Mutating a minibinder against a Cutaneotrichosporon cupin protein

The site on this target, a cupin type-1 domain-containing protein from Cutaneotrichosporon, posed a mixed chemical problem: a hydrophobic strand lay among loops rich in acidic residues. A partner for such a surface has to cover nonpolar side chains without cutting off charged and polar groups from hydrogen bonds. The structures and all effects on binding described here were computed, not measured.

Target sequence: MPIAAPINLGDEATSQLKIWSTEPHASFNDQELTIMRLEGQFYWHVHPDSDEMFLIIDGDVFVETREGSTDIAQESNVPTASRWLRKGDVFVVPKGTAHRSASPKGASVMFGLKKGALLFMQEDEKDPEAGSQEW

Starting minibinder, 83 residues: SKRVRAQLEVQNDTDEDVTVFVEYEDDGEPKVEEVEIKADHSKSVFVPLGAEVTVRASEDGPSKKVTAGDPNYSEIVYVSDLQ

The two are predicted to dock like this:
Amino acid sequence: MPIAAPINLGDEATSQLKIWSTEPHASFNDQELTIMRLEGQFYWHVHPDSDEMFLIIDGDVFVETREGSTDIAQESNVPTASRWLRKGDVFVVPKGTAHRSASPKGASVMFGLKKGALLFMQEDEKDPEAGSQEW
Amino acid sequence: SKRVRAQLEVQNDTDEDVTVFVEYEDDGEPKVEEVEIKADHSKSVFVPLGAEVTVRASEDGPSKKVTAGDPNYSEIVYVSDLQ
């Protein structure tokens, strides 16, 4: 297999990332890097078997974490910590840490996860089909 | 406690656009999600954790059965396995 061409994060940030995955996707060792456009809110979820890296390419993302508990089915939605992630930031959510994110104006983000990482997401009772994504 | 969904990814590892059907039960009610996936693209579907899911590209063709969120299975279904 030929070596993949370089991916330019700036160029990827200006494309329609939610619909396309042809060149934003990269792999190294047992990790995958995925570039995605976020807008709105992504509900409480957890990767029980993988850390998750955020690298902010453009825009801002608010991330809330619920440290000390892996129980995503819990009724409580109270975070233990929160922070804004800005362009150029790198942030790692450790495996087993429930978190949610919001980007009201939108953001382009590169995620790093192990290949085949599990993702469990809390269902939104007001819209149980929320959370389905097109990549 | 709240209900939890698990991610199921379907990768179109072929060179043609395809439509796949993701079949499962949600609270005892049959669901069929029709998912259009462009060549070399992927789409995710969030299904009830623990659901027995069948993915197919045609009514009479091969299908792939997975249990959503099972750590012993890959969470990725490849279109090439459905043809």
């Amino acid at each position: 297999m030929p070596i993949a061409a370089p991916i330019n994060l700036g160029d990827e940030a200006t494309s329609q990332l939610k619909i396309w995955s042809t060149e934003p996707h990269a792999s190294f060792n047992d990790q995958e890097l995925t570039i995605m456009r976020l807008e709105g809110q992504f509900y409480w979820h957890v990767h029980p078997d993988s850390d998750e890296m955020f690298l902010i390419i453009d825009g801002d993302v608010f991330v809330e974490t619920r440290e000390g508990s892996t129980d995503i089915a819990q009724e409580s939605n109270v975070p233990t910590a929160s922070r804004w992630l800005r362009k150029g930031d790198v942030f790692v959510v450790p495996k087993g840490t429930a978190h949610r994110s919001a980007s009201p104006k939108g953001a382009s983000v590169m995620f790093g996860l192990k290949k085949g990482a599990l993702l469990f997401m809390q269902e939104d009772e007001k819209d149980p089909e929320a959370g389905s994504q097109e990549w | 406690s709240k209900r939890v969904r698990a991610q199921l990814e379907v990768q179109n590892d072929t060179d043609e656009d395809v439509t796949v059907f993701v079949e499962y039960e949600d609270d005892g009610e049959p669901k069929v999600e029709e998912v259009e996936i462009k060549a070399d693209h992927s789409k995710s579907v969030f299904v009830p954790l623990g659901a027995e899911v069948t993915v197919r590209a045609s009514e009479d063709g091969p299908s792939k059965k997975v249990t959503a969120g099972d750590p012993n299975y890959s969470e990725i279904v490849y279109v090439s396995d459905l043809q």

In the starting model, the binder's N-terminal segment ran alongside target L119 to E123 and reached the target loop around A73. Each step was made on the working design, the best one up to that point, and compared with it.

1. Of the working design and the S1N/P71I variant, the better predicted binder was the working design. Binder S1 had rested on target A73 and made a backbone hydrogen bond to target E75, while binder P71, in a loop, had grazed target L118. The variant could not be placed reliably, and neither mutation could be blamed alone.

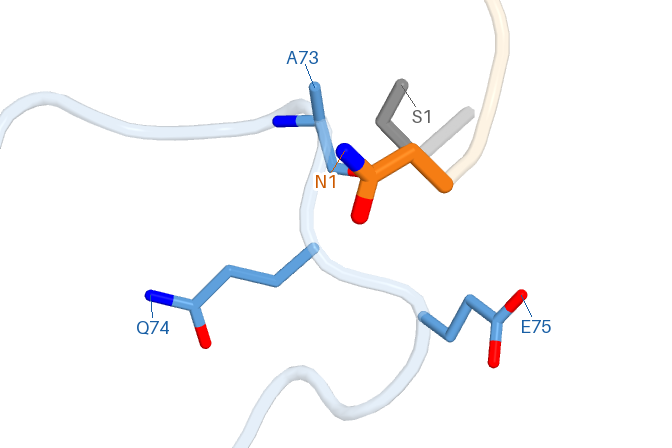
S1N near target A73, Q74 and E75, with the old side chain gray, the new one orange and target residues blue. Here and below, any dashes link polar atoms that lie close in one sampled model; some don't hold up in repeat predictions, and the text doesn't count them.

2. With R3S engineered into the binder, the target was predicted to find it a looser partner. Binder R3, just ahead of the first strand, had lain against target E123, forming a backbone hydrogen bond and a salt bridge. The variant had no dependable bound structure, but serine's lack of charge and reach was a plausible cause.

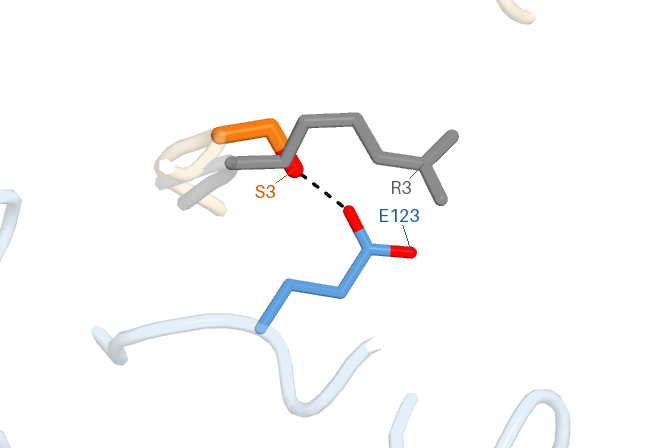
R3S beside target E123.

3. Given K38E/D40N, the model expected improved binding, and both mutations were carried forward. Binder loop position 38 made no lasting contact before or after, and N40, on the fourth strand, only brushed target S21. Elsewhere, binder K2 gained a salt bridge to target E125, while binder D26 came near the like-charged target E129. The mutated residues' own contacts did not explain the gain.

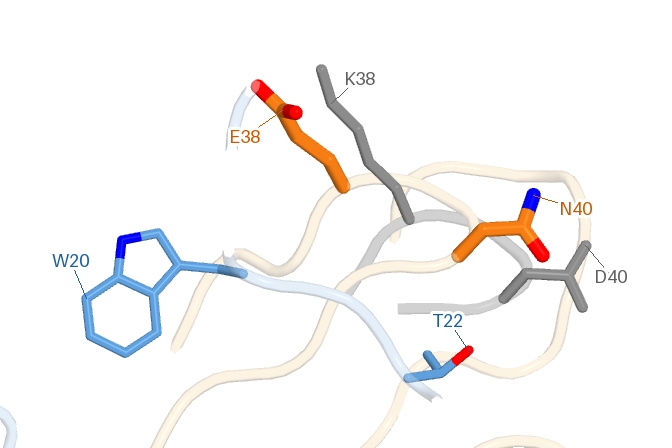
K38E/D40N with target W20 and T22.

4. The R5Y variant's computed affinity seemed lower than the working design's. On the binder's first strand, tyrosine kept the backbone hydrogen bond to target M121 and lay against target E123 and K126, but arginine's salt bridge to E123 was gone. So was the bridge from binder K2 to target E125. Aromatic contact apparently did not make up for charge pairing.

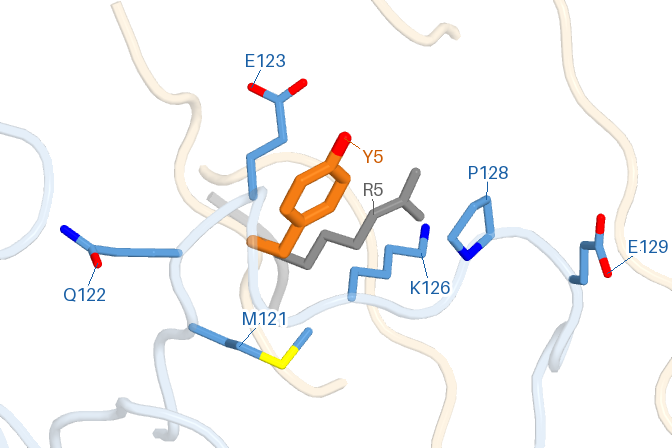
R5Y among target M121, E123, K126 and their neighbors.

5. The modeled complex suggested that V45Q left binding about the same, and it was not kept. Binder V45, on the fourth strand, had only skimmed target G131, and glutamine found no stable partner. Binder D26 was no longer close to target E129, with no evident benefit.

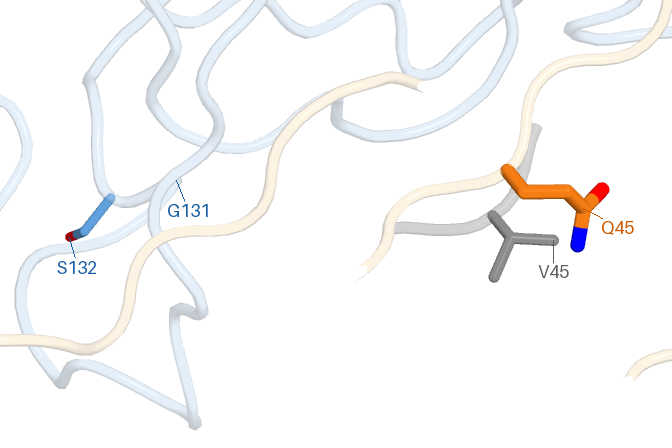
V45Q near target G131 and S132.

6. Between the working design and the L49H variant, the working design was by far the better predicted binder. L49, in a binder loop, had sat against target F120, as had binder V4 and A6. The more polar histidine probably disrupted this hydrophobic cluster, though the variant's placement was too uncertain to show how.

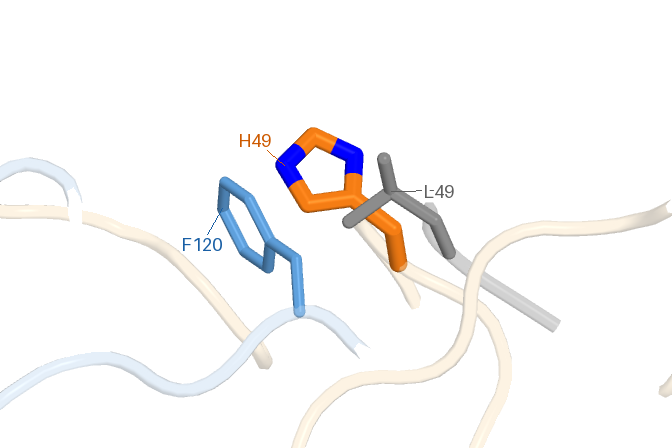
L49H beside target F120.

7. Once E75N was built into the binder, the target was expected to find it a tighter partner, and the mutation was kept. The binder's loop glutamate had simply leaned on target G116. Asparagine retained that contact, touched target L118 and hydrogen-bonded to the backbone of target G116 and A117. An amide can donate hydrogen bonds where a carboxylate cannot, which likely outweighed losing the salt bridge between binder K2 and target E125.

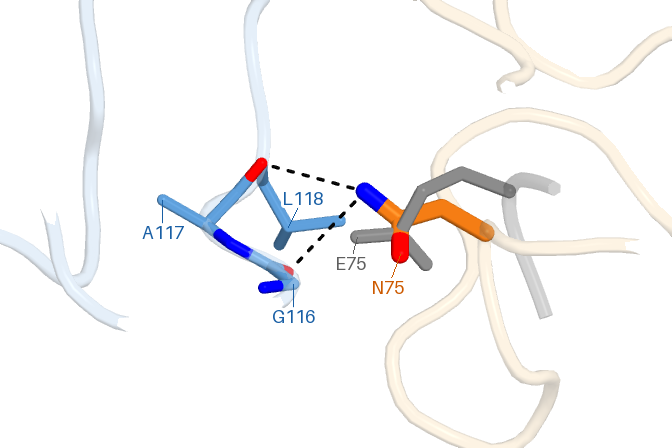
Binder E75N with target G116, A117 and L118.

8. For S1D, the model expected essentially unaltered binding, so serine stayed. Aspartate at the binder's N-terminus preserved the contact with target A73 and the backbone hydrogen bond to target E75. Its charge lay near target D71, at no apparent cost.

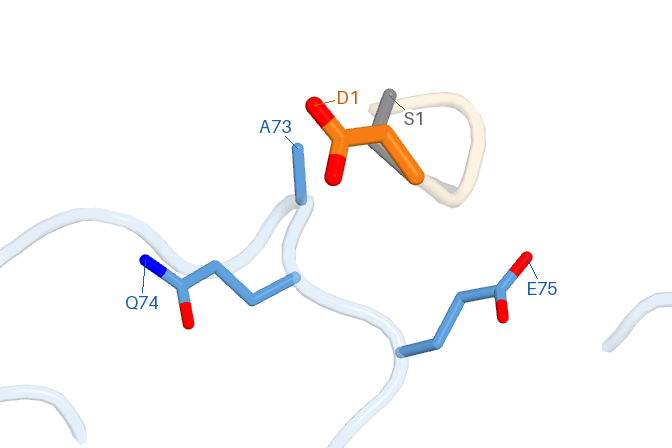
S1D near target A73, Q74 and E75.

9. The predicted affinity of E33D/F46L appeared lower than that of the working design. Shortening binder E33, on the third strand, removed a like-charge approach to target E129. On the fourth strand, binder F46 had covered target L119, M121 and S132, whereas leucine reached only M121. The lost ring was the likelier cause, although the mutations were not separated.

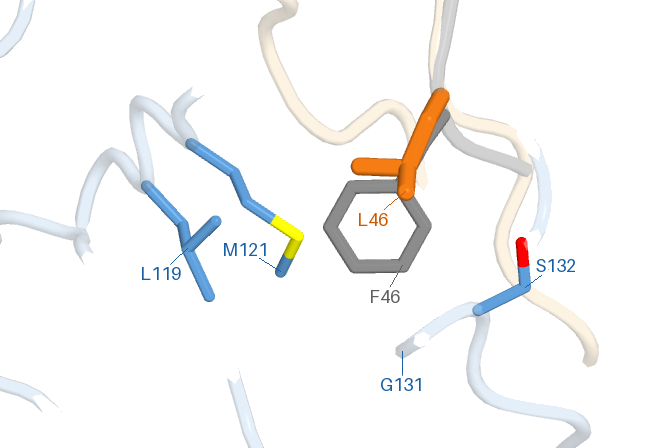
F46L with target L119, M121, G131 and S132.

10. Modeling suggested that D27N/P71K tightened binding, and the pair joined the working design. Neither binder loop position held a persistent target contact before or after. Binder Y73 settled against target L118, while binder N75 stopped leaning on target G116. A less negative binder may have suited the acidic target, but the contacts gave no clear explanation.

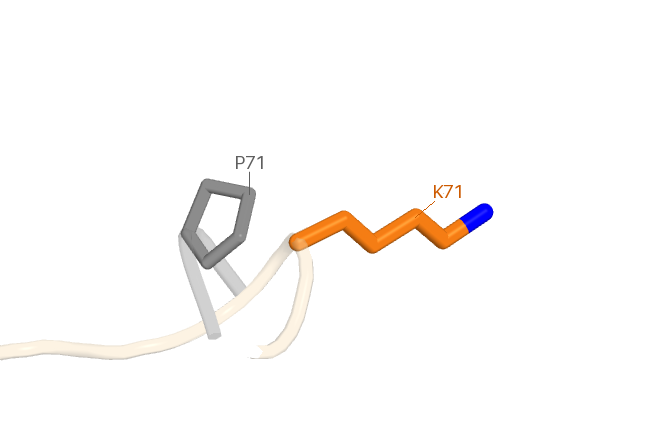
P71K, with the old binder laid onto the new pose and no target residue close enough to draw.

11. Of the F46L/I76D variant and the working design, the model favored the working design. Leucine only grazed target L119, M121 and G131, which binder F46 had covered. On the binder's seventh strand, aspartate gave up I76's faint contact with target G116, and binder Y73 and N75 both came off target L118. The result echoed step 9, again without isolating F46L.

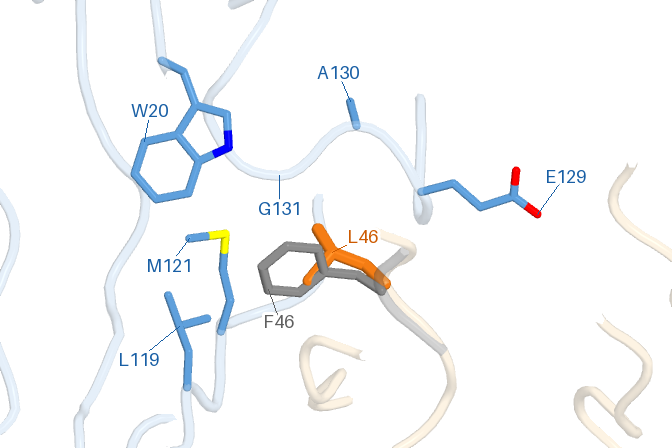
F46L amid target W20, L119, M121, G131 and nearby residues.

12. Engineering in R3Y/N75S gave the target a predicted looser partner. Binder Y3 kept the backbone hydrogen bond with target E123 and touched target E125, but formed no salt bridge. Binder S75 bonded to the backbone of target G116 instead of A117 and no longer touched L118. The binder shifted, and its first two residues lost their hydrogen bonds to target E75 and A73. Either mutation could have contributed.

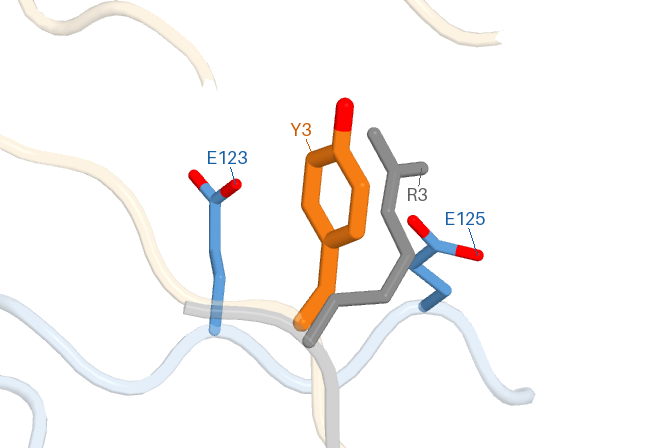
R3Y beside target E123 and E125.

13. Given R3D/K43F, the model expected greatly diminished binding. Binder D3 lost both the salt bridge and the backbone hydrogen bond to target E123, while position 43, on the fourth strand, stayed without a firm contact. The binder moved, and its N-terminal hydrogen bonds to target A73 and E75 broke. Placing an acid opposite an acid was the probable cause.

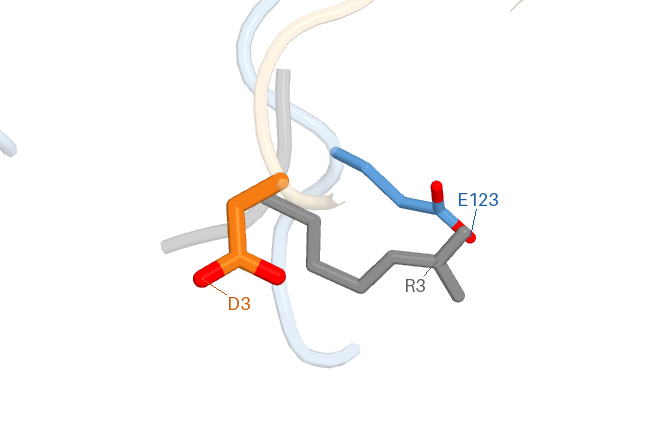
R3D beside target E123.

14. The F46I variant's computed affinity was far lower than the working design's. Of target L119, M121 and G131, isoleucine held only M121. The binder shifted, and its N-terminus lost contacts with target A73 and E75. This single mutation isolated position 46, suggesting that a broad, flat ring seated the binder in a way that a β-branched side chain could not.

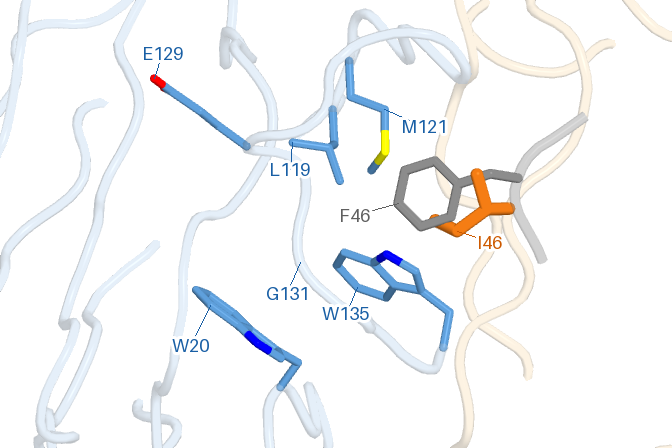
F46I with surrounding target residues, including L119, M121, G131 and W135.

15. The modeled complex suggested that Q7E made little difference to binding, and it was not carried forward. On the binder's first strand, glutamate kept glutamine's backbone hydrogen bond and packing with target L119, neither of which seemed to need the amide. A new salt bridge from binder E38 to target K18 came with the loss of binder Y73's contact with target L118.

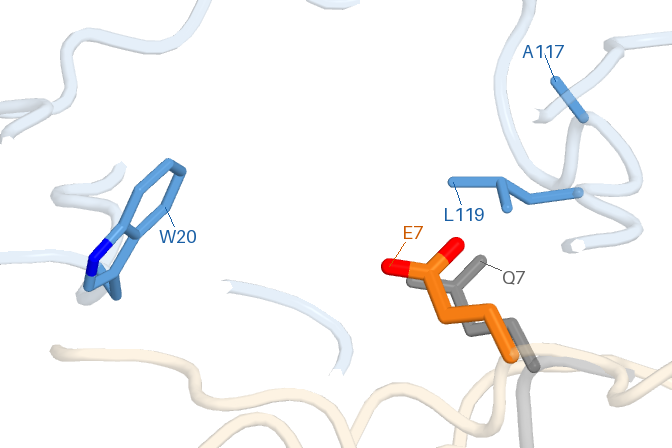
Q7E near target W20, A117 and L119.

16. Of the working design and the Q11R variant, the better predicted binder was the variant, which became the working design. Binder Q11, on the first strand, had not engaged the target. The longer, cationic arginine formed a salt bridge with target E32, apparently worth its proximity to the positive target K115. Binder E38 also paired with target K18, and binder I76 met target K115.

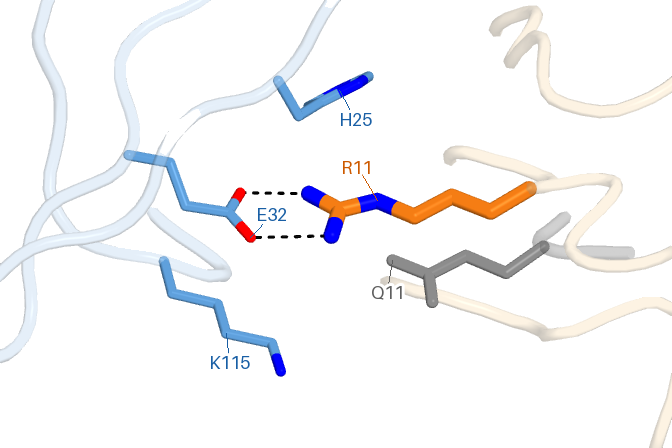
Q11R with target H25, E32 and K115.

17. With R3E/K43L introduced, the target was expected to find the binder a looser partner. Binder E3 faced target E123 with a like charge, losing arginine's salt bridge and backbone bond, and the N-terminal hydrogen bonds to target A73 and E75 were lost too. Binder L43 gained a contact with target S21, seemingly too little to compensate.

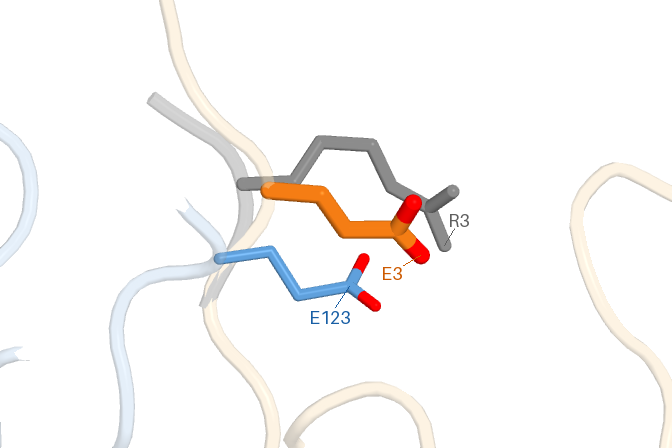
R3E beside target E123.

18. Given R3Y/K43R, the model expected diminished binding. Binder Y3 retained only the backbone hydrogen bond with target E123, and binder V4 came away from target F120. Binder R43, like the lysine before it, held no target residue. As in the other replacements of R3, the missing salt bridge was a likely contributor.

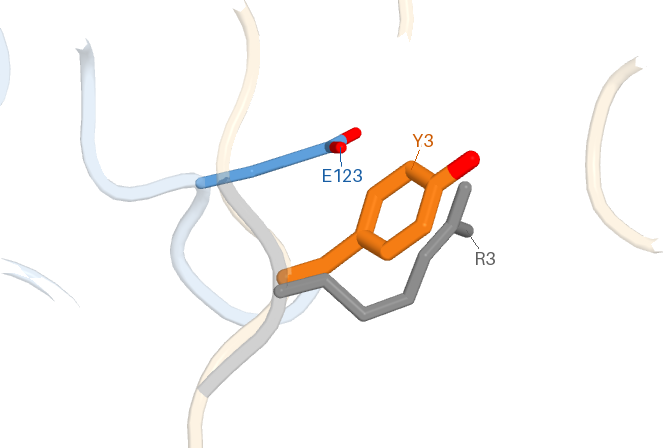
R3Y beside target E123.

The best design overall was the one from step 16. It carried Q11R/D27N/K38E/D40N/P71K/E75N and was predicted to bind far better than the starting design, with a confidently modeled interface.

Final sequence: SKRVRAQLEVRNDTDEDVTVFVEYEDNGEPKVEEVEIEANHSKSVFVPLGAEVTVRASEDGPSKKVTAGDKNYSNIVYVSDLQ

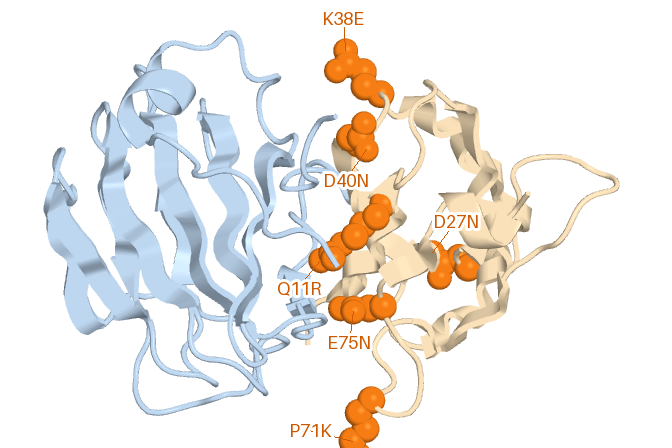
The whole final complex, with the target pale blue, the binder pale orange and side chains that differ from the start as orange spheres.

The predictions favored a binder that paired its backbone with the target's, through binder R3, R5 and Q7 to target E123, M121 and L119, and binder K2 to target A73. They favored arginine at binder positions 3 and 5, opposite target E123. The hydrophobic strand was best served by an aromatic ring at binder position 46, over target L119 and M121, and by nonpolar leucine at 49, against target F120. At the rim, they favored an amide at binder position 75 for the backbone of target G116 and A117, and arginine at binder position 11 for target E32. K38E/D40N and D27N/P71K helped as pairs, for less certain reasons, and binder positions 1, 7 and 45 each tolerated a substitution. The changes to avoid were neutral or acidic residues at binder position 3, tyrosine at 5, smaller aliphatic side chains at 46 and a polar ring at 49.